# Sequence variants of a minibinder against dihydroneopterin aldolase

A loop proline, set among acidic residues, is the landmark of this site on dihydroneopterin aldolase, an enzyme of folate biosynthesis. A phenylalanine on a helix and a tryptophan on a strand offer further nonpolar surface to an 86-residue minibinder.

Target sequence: MQSLLSHPSLMDCRRLFLRDYEVWINIGVHDFEKKGEQRVLINVDLYIPLAVSTPKDDELDEVVDYDFIRRTIGLRVKQGHIHLQETLCDDILALMLAHPRVRAARVSTEKPDVYPDCDAVGCEVFGIAEPK

Starting binder: SEASRAAFLMFTLQRWIDDQLLEEVPEDEQRRAIAEIAALLAGGPTVETAQAALRFLKAFLREFRRRERRGGGRGGRRHRHRRRHR

Folding the sequences together gives this model.
């Protein structure tokens, strides 16, 4: 996932990321996808203004904890069967943008176990938070 | 659950065998791939063994298609029942 730190709206931000986070979830519209949980790889970039995320005392509460990303995804994926990757991707994005320190986020999901002739099929979305 | 995850993977494996391996690959290579899959599953169809089988089959099909692509311009041999894409 490429960084957007050169974007004019994000040049004063830090990128915090989660890469290839593997979850096993009930997702998909096809009959074969309803036979059990399939793995999905999730990538998240958070763009967080440096003004609210530059540590001065090397303490965890001075930054956004990447455990927030993992925990939030975990709670979302346990809410029942999801039909579309777009739905999962959009819902994770909305949850990331809801964090008070997050200015923007990029979220992708991919299913690596659907087709033998490609590495994965996936969805990606980007959004900028409403003023907080 | 572990059982739910293994079920998805084994159903996927069977789909890939039926739709790709049996349809596209010559019989002698089919038998070799099936023998390897059987060996990978010998400890039972767990998430771990099913994933190994899927990884193997993915790599097998990719290598087979790569050989077909490289040989497509000049095959040297003609096989009417195993005609590969050029």
């Amino acid at each position: 996932m490429q960084s957007l730190l050169s974007h004019p709206s994000l040049m004063d931000c830090r990128r915090l990321f989660l890469r290839d986070y593997e979850v096993w979830i009930n997702i998909g519209v096809h009959d074969f996808e309803k036979k059990g949980e399939q793995r999905v790889l999730i990538n998240v970039d958070l763009y967080i203004p440096l003004a609210v995320s530059t540590p001065k005392d090397d303490e965890l509460d001075e930054v956004v904890d990447y455990d927030f990303i993992r925990r939030t995804i975990g709670l979302r994926v346990k809410q029942g069967h999801i039909h579309l990757q777009e739905t999962l991707c959009d819902d994770i994005l909305a949850l990331m943008l809801a964090h008070p320190r997050v200015r923007a986020a990029r979220v992708s999901t991919e299913k690596p176990d659907v087709y033998p002739d490609c590495d994965a099929v996936g969805c990606e979305v980007f959004g900028i938070a409403e003023p907080k | 659950s572990e059982a739910s995850r293994a079920a998805f993977l084994m159903f996927t494996l069977q789909r890939w065998i039926d739709d790709q391996l049996l349809e596209e690959v010559p019989e002698d290579e089919q038998r070799r791939a099936i023998a390897e899959i059987a060996a990978l599953l010998a400890g039972g169809p767990t998430v771990e063994t099913a994933q190994a089988a899927l990884r193997f089959l993915k790599a097998f099909l990719r290598e087979f298609r790569r050989r077909e692509r490289r040989g497509g311009g000049r095959g040297g041999r003609r096989h009417r029942h195993r005609r590969r894409h050029r």

The binder's first helix places F8 against target F32, L9 against target W24 and W16 against the loop bearing target P116. Its third helix reaches the same loop through K58 and L61.

All structures and outcomes here are computational predictions, not measurements. Each step edits the parent, the best design so far, and is compared with it.

## R to H at position 82

With this edit, predicted binding stays about where it was, and the parent is retained. Neither arginine nor histidine makes lasting contact with the target from this position in the binder's tail.

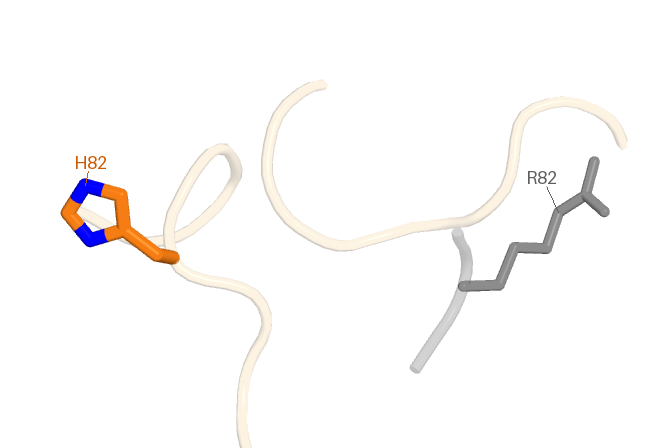
R to H at position 82, with the old side chain gray and the new one orange; target residues, blue in close-ups, are too distant to appear. The close-ups each come from a single predicted structure, whose polar contacts are dashed; some don't hold up in repeat predictions, and the text doesn't count them.

## K to V at position 58 and R to K at position 65

In this variant, modelled recognition of the target is poorer. On helix 3, valine still touches target P116 but cannot reproduce lysine's hydrogen bonds to the backbone of target P112 and C118. That loss is the likelier cause, since position 65 only grazes target D117 before and after.

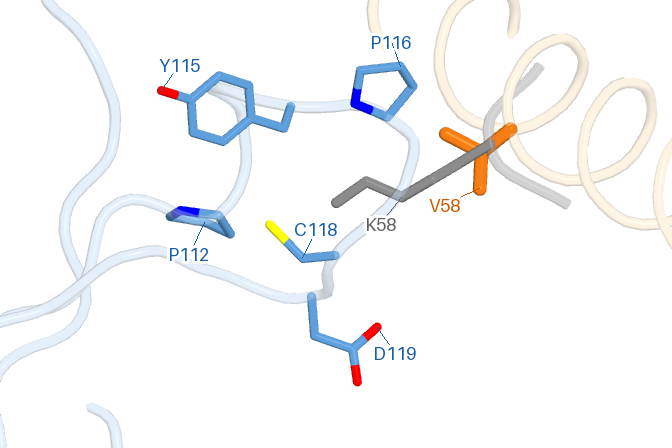
K to V at position 58, with target P112, P116 and C118.

## R to E at position 15

With glutamate introduced, the binder's predicted affinity falls. R15, on helix 1, lies against target F32 and hydrogen-bonds to the backbone of target V114, whereas glutamate keeps neither contact. A shorter, negative side chain probably suits this acidic neighbourhood poorly.

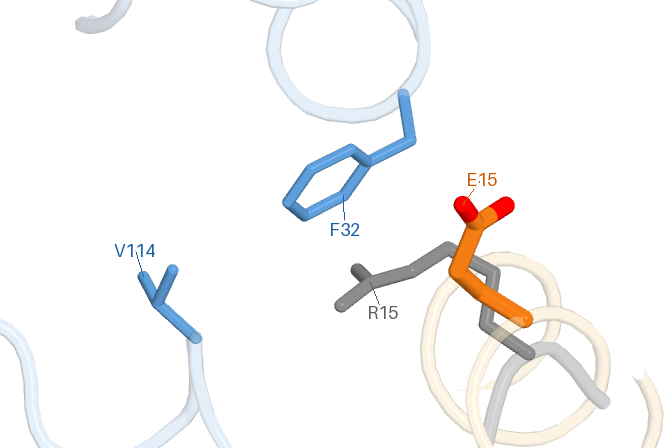
R to E at position 15, with target F32 and V114.

## W to Y at position 16 and D to E at position 28

Predicted binding goes down sharply, and the binder can no longer be placed reliably. In the parent, W16 spans target D113 to P116 and hydrogen-bonds to the V114 backbone, while D28, on helix 2, has no stable contact. Tyrosine plausibly cannot match both the indole's breadth and its bonding geometry.

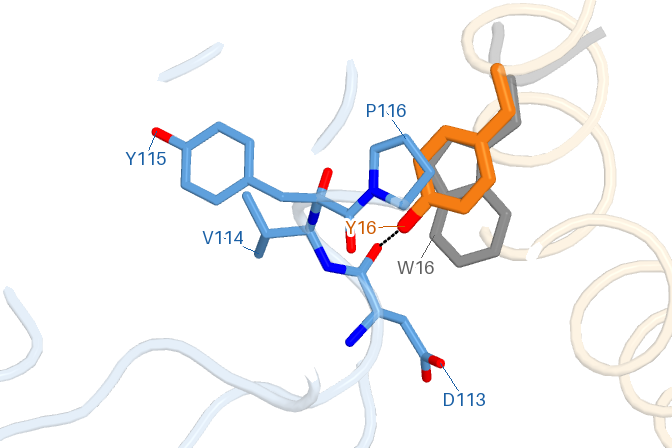
W to Y at position 16, with target D113 to P116.

## F to L at position 8 and V to W at position 47

In this variant, computed recognition is far poorer, with no dependable model of the complex. The parent's F8 rests on target F32, E33 and G36 to Q38, and its V47, on helix 3, meets target W24. Leucine may underfill the first site, or tryptophan may crowd the second.

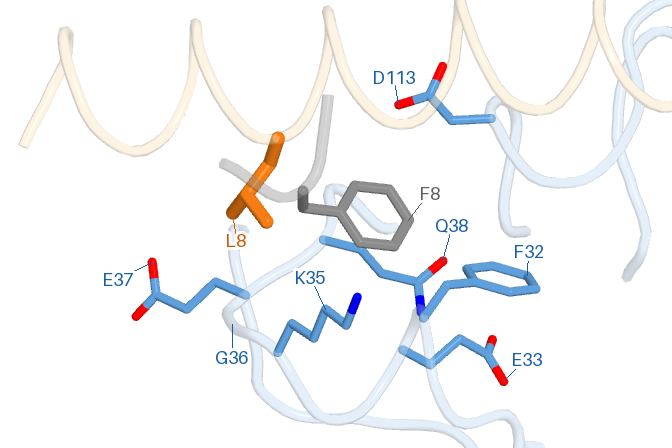
F to L at position 8, with target F32, E33 and G36 to Q38.

## F to S at position 8 and L to Y at position 54

With these edits introduced, expected affinity falls steeply, and the binding arrangement becomes uncertain. Serine offers little of the phenyl ring's broad surface. However, L54, on helix 3, has no persistent target contact, and a bulkier tyrosine there could carry its own cost.

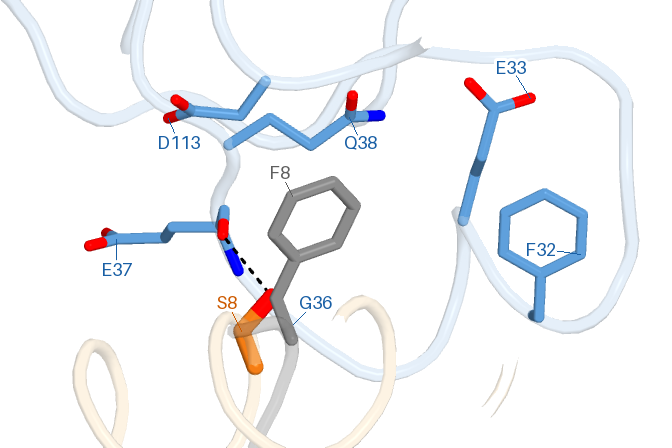
F to S at position 8, with target F32, E33 and G36 to Q38.

## Q to Y at position 20

Predicted binding goes up with this edit, and the variant becomes the parent. Both side chains reach target P116 from helix 1, but aromatic faces pair well with proline rings, which may explain the gain. Binder R62 also acquires a hydrogen bond to the backbone of target C118.

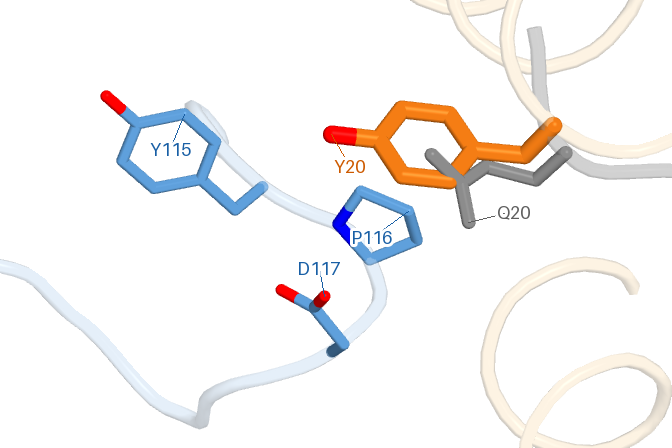
Q to Y at position 20, with target Y115, P116 and D117.

## F to Q at position 11 and Q to E at position 51

In this variant, modelled recognition is poorer. On helix 1, F11 leans on target K35, which glutamine only brushes. On helix 3, E51 turns a marginal contact with target R39 into a salt bridge, but also approaches the like-charged target E22. Binder F8 loses target G36, and binder V47 loses target W24. Repulsion and lost packing may together outweigh the new ion pair.

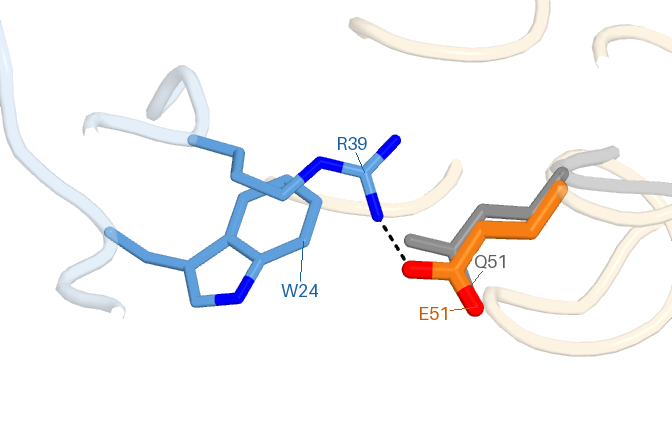
Q to E at position 51, with target W24 and R39.

## F to A at position 11 and D to E at position 18

With these helix 1 edits introduced, predicted affinity rises, and both are carried forward. Alanine still touches target K35, so that contact needs no ring, and position 18 has no settled target partner in either form. The contacts do not explain the gain, although both replacements generally favor helices.

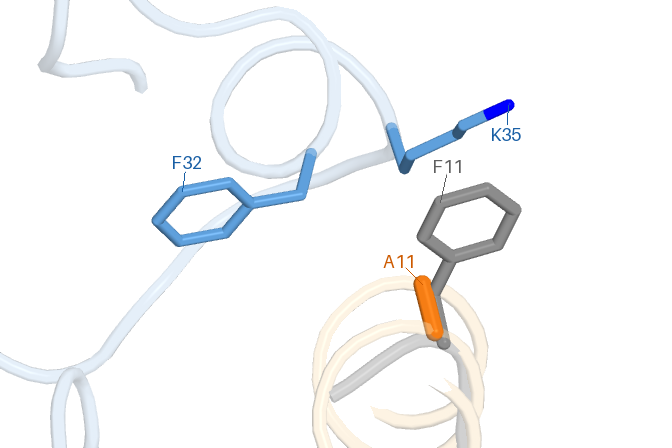
F to A at position 11, with target F32 and K35.

## L to A at position 22

Computed binding essentially stays put, and the parent stands. This binder loop position makes no regular contact with the target, whichever side chain it carries.

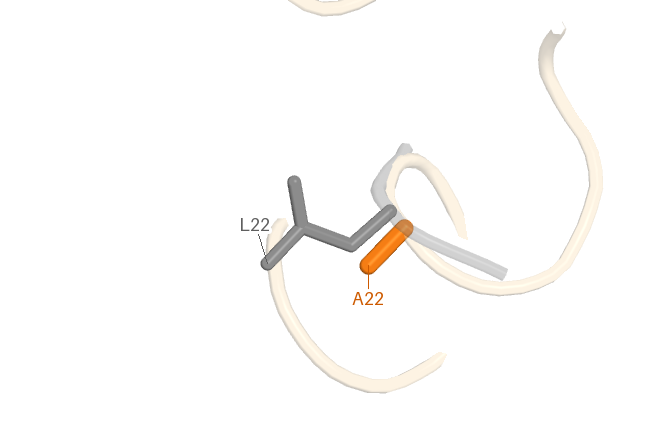
L to A at position 22, with no target residue near enough to show.

## L to W at position 9 and K to Y at position 58

In this variant, predicted recognition is much poorer, and no trustworthy placement emerges. The parent's L9 meets target W24, while its K58 touches target P116 and bonds to the C118 backbone. Either new ring might be too bulky, and tyrosine also removes lysine's charged donor group.

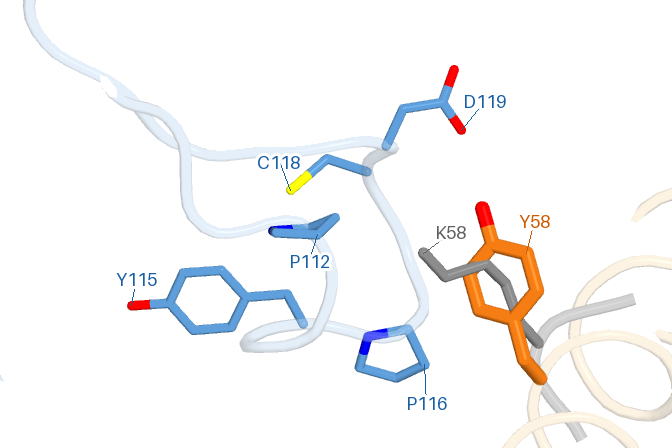
K to Y at position 58, with target P112, P116 and C118.

## R to K at position 5 and F to N at position 8

With these helix 1 edits introduced, modelled affinity falls. K5 keeps arginine's contact with target W24 but loses its salt bridge to target E37. N8 gains a hydrogen bond to the backbone of target G36 but gives up target F32 and E33. Either loss could be responsible.

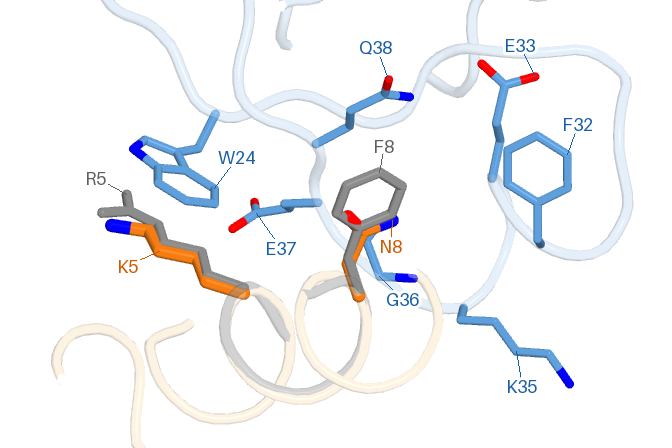
R to K at position 5 and F to N at position 8, with target W24, F32, G36 and E37.

## Y to F at position 20 and K to M at position 58

Expected binding goes down. Both new residues still lie against target P116, and binder R65 gains contact with target D117, but methionine cannot donate the hydrogen bond to target C118. This again suggests that position 58 needs a donor, though the missing tyrosine hydroxyl may contribute.

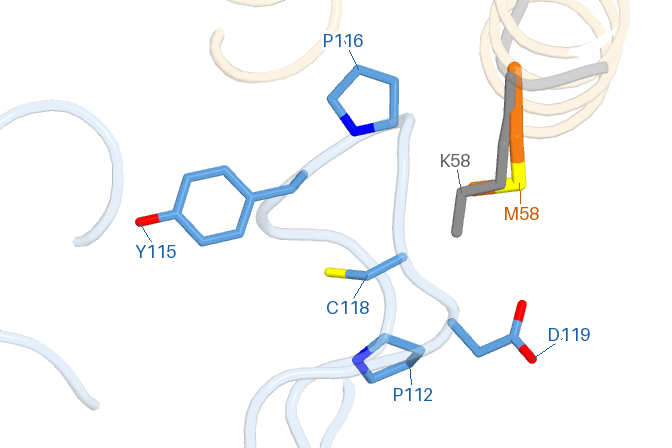
K to M at position 58, with target P112, P116 and C118.

## Y to G at position 20 and Q to W at position 51

In this variant, computed recognition is far poorer. W51 settles against target R39, which glutamine only skimmed, but glycine abandons target P116. Despite some new contacts elsewhere, the hold on that loop loosens: binder R15, W16 and L61 lose interactions with target V114, D113 and P116, respectively. Removing the ring, and putting flexible glycine in a helix, is a plausible cause.

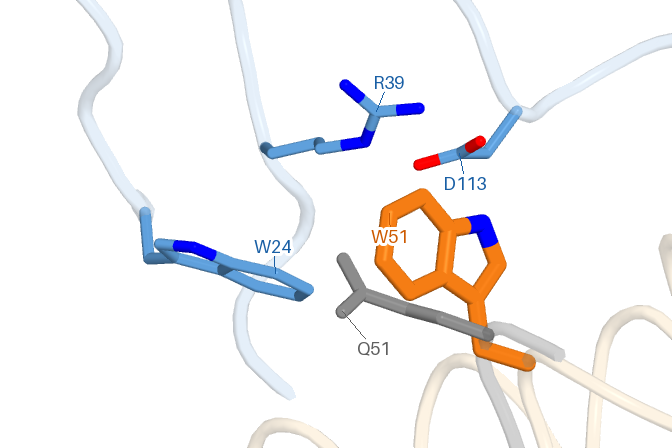
Q to W at position 51, with target W24, R39 and D113.

## D to E at position 28 and K to R at position 58

With these edits introduced, predicted affinity holds roughly steady, and neither is kept. Arginine preserves lysine's interactions with target P116 and C118 and adds hydrogen bonds to the backbone of target P112 and Y115, without evident benefit. E28 remains off the interface, and its tolerance here points to the loss of W16 as the cause of the earlier drop.

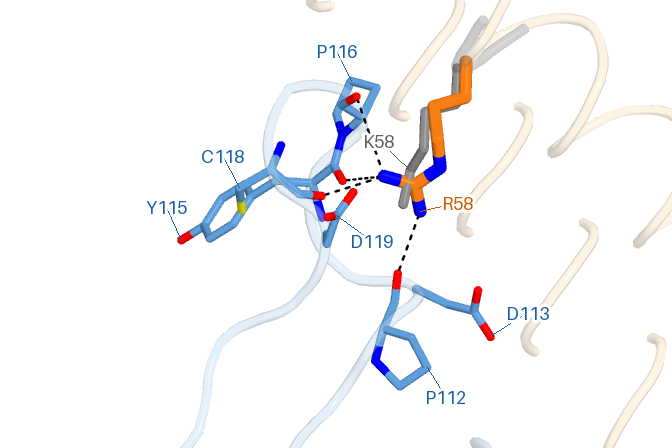
K to R at position 58, with target P112, Y115, P116 and C118.

## L to V at position 9 and R to K at position 15

Modelled binding stays about level, leaving the parent in place. V9 still meets target W24, and K15 still meets target F32, though without arginine's hydrogen bond to target V114. That bond seems dispensable, unless new packing by binder T12, Q51 and L54 compensates.

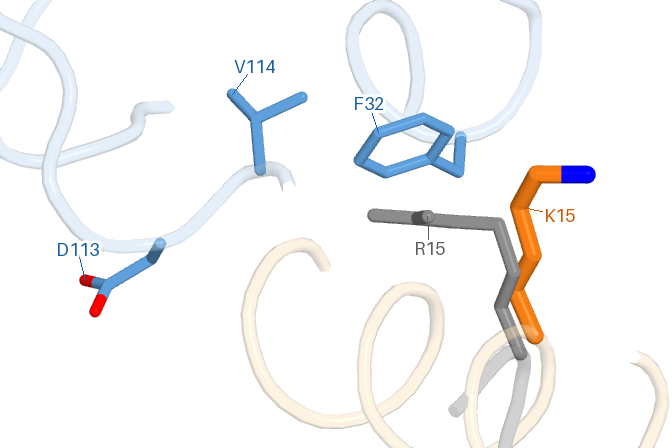
R to K at position 15, with target F32, D113 and V114.

## A to V at position 6 and T to V at position 12

In this variant, predicted recognition is better, and both helix 1 edits are kept. T12 only grazes target F32 and D113, whereas valine, with a methyl in place of the hydroxyl, rests against F32. Position 6 has no sustained target contact either way, so V12 is the likelier contributor, although it is not tested alone.

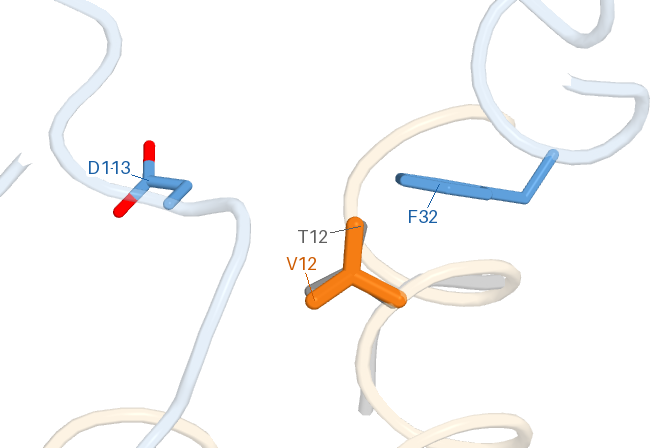
T to V at position 12, with target F32 and D113.

## The best design and what the target wants

The best design carries V6, A11, V12, E18 and Y20. Its interface is confidently modelled, and its predicted binding is far better than that of the starting binder.

Final binder: SEASRVAFLMAVLQRWIEDYLLEEVPEDEQRRAIAEIAALLAGGPTVETAQAALRFLKAFLREFRRRERRGGGRGGRRHRHRRRHR

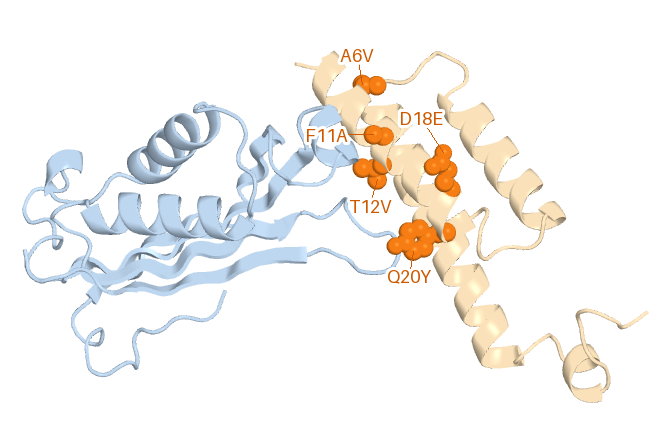
The final complex, with the target pale blue, the binder pale orange and side chains that differ from the start as orange spheres.

Around target P116, the predictions favor tryptophan at binder position 16, an aromatic ring such as tyrosine at 20, and lysine or arginine at 58 to donate hydrogen bonds to the loop's backbone, with L61 alongside. Around target F32, they favor phenylalanine at 8, supported by small nonpolar residues at 11 and 12 and a long, positive side chain at 15. Target W24 is covered by modest aliphatic residues at 9 and 47 and by binder R5, which also pairs with target E37.

The predictions argue against an acid at 15. With less certainty, because these edits come in pairs, they also argue against smaller residues at 8 or 16, glycine at 20, uncharged residues at 58, and bulky rings at 9, 47, 51 or 54.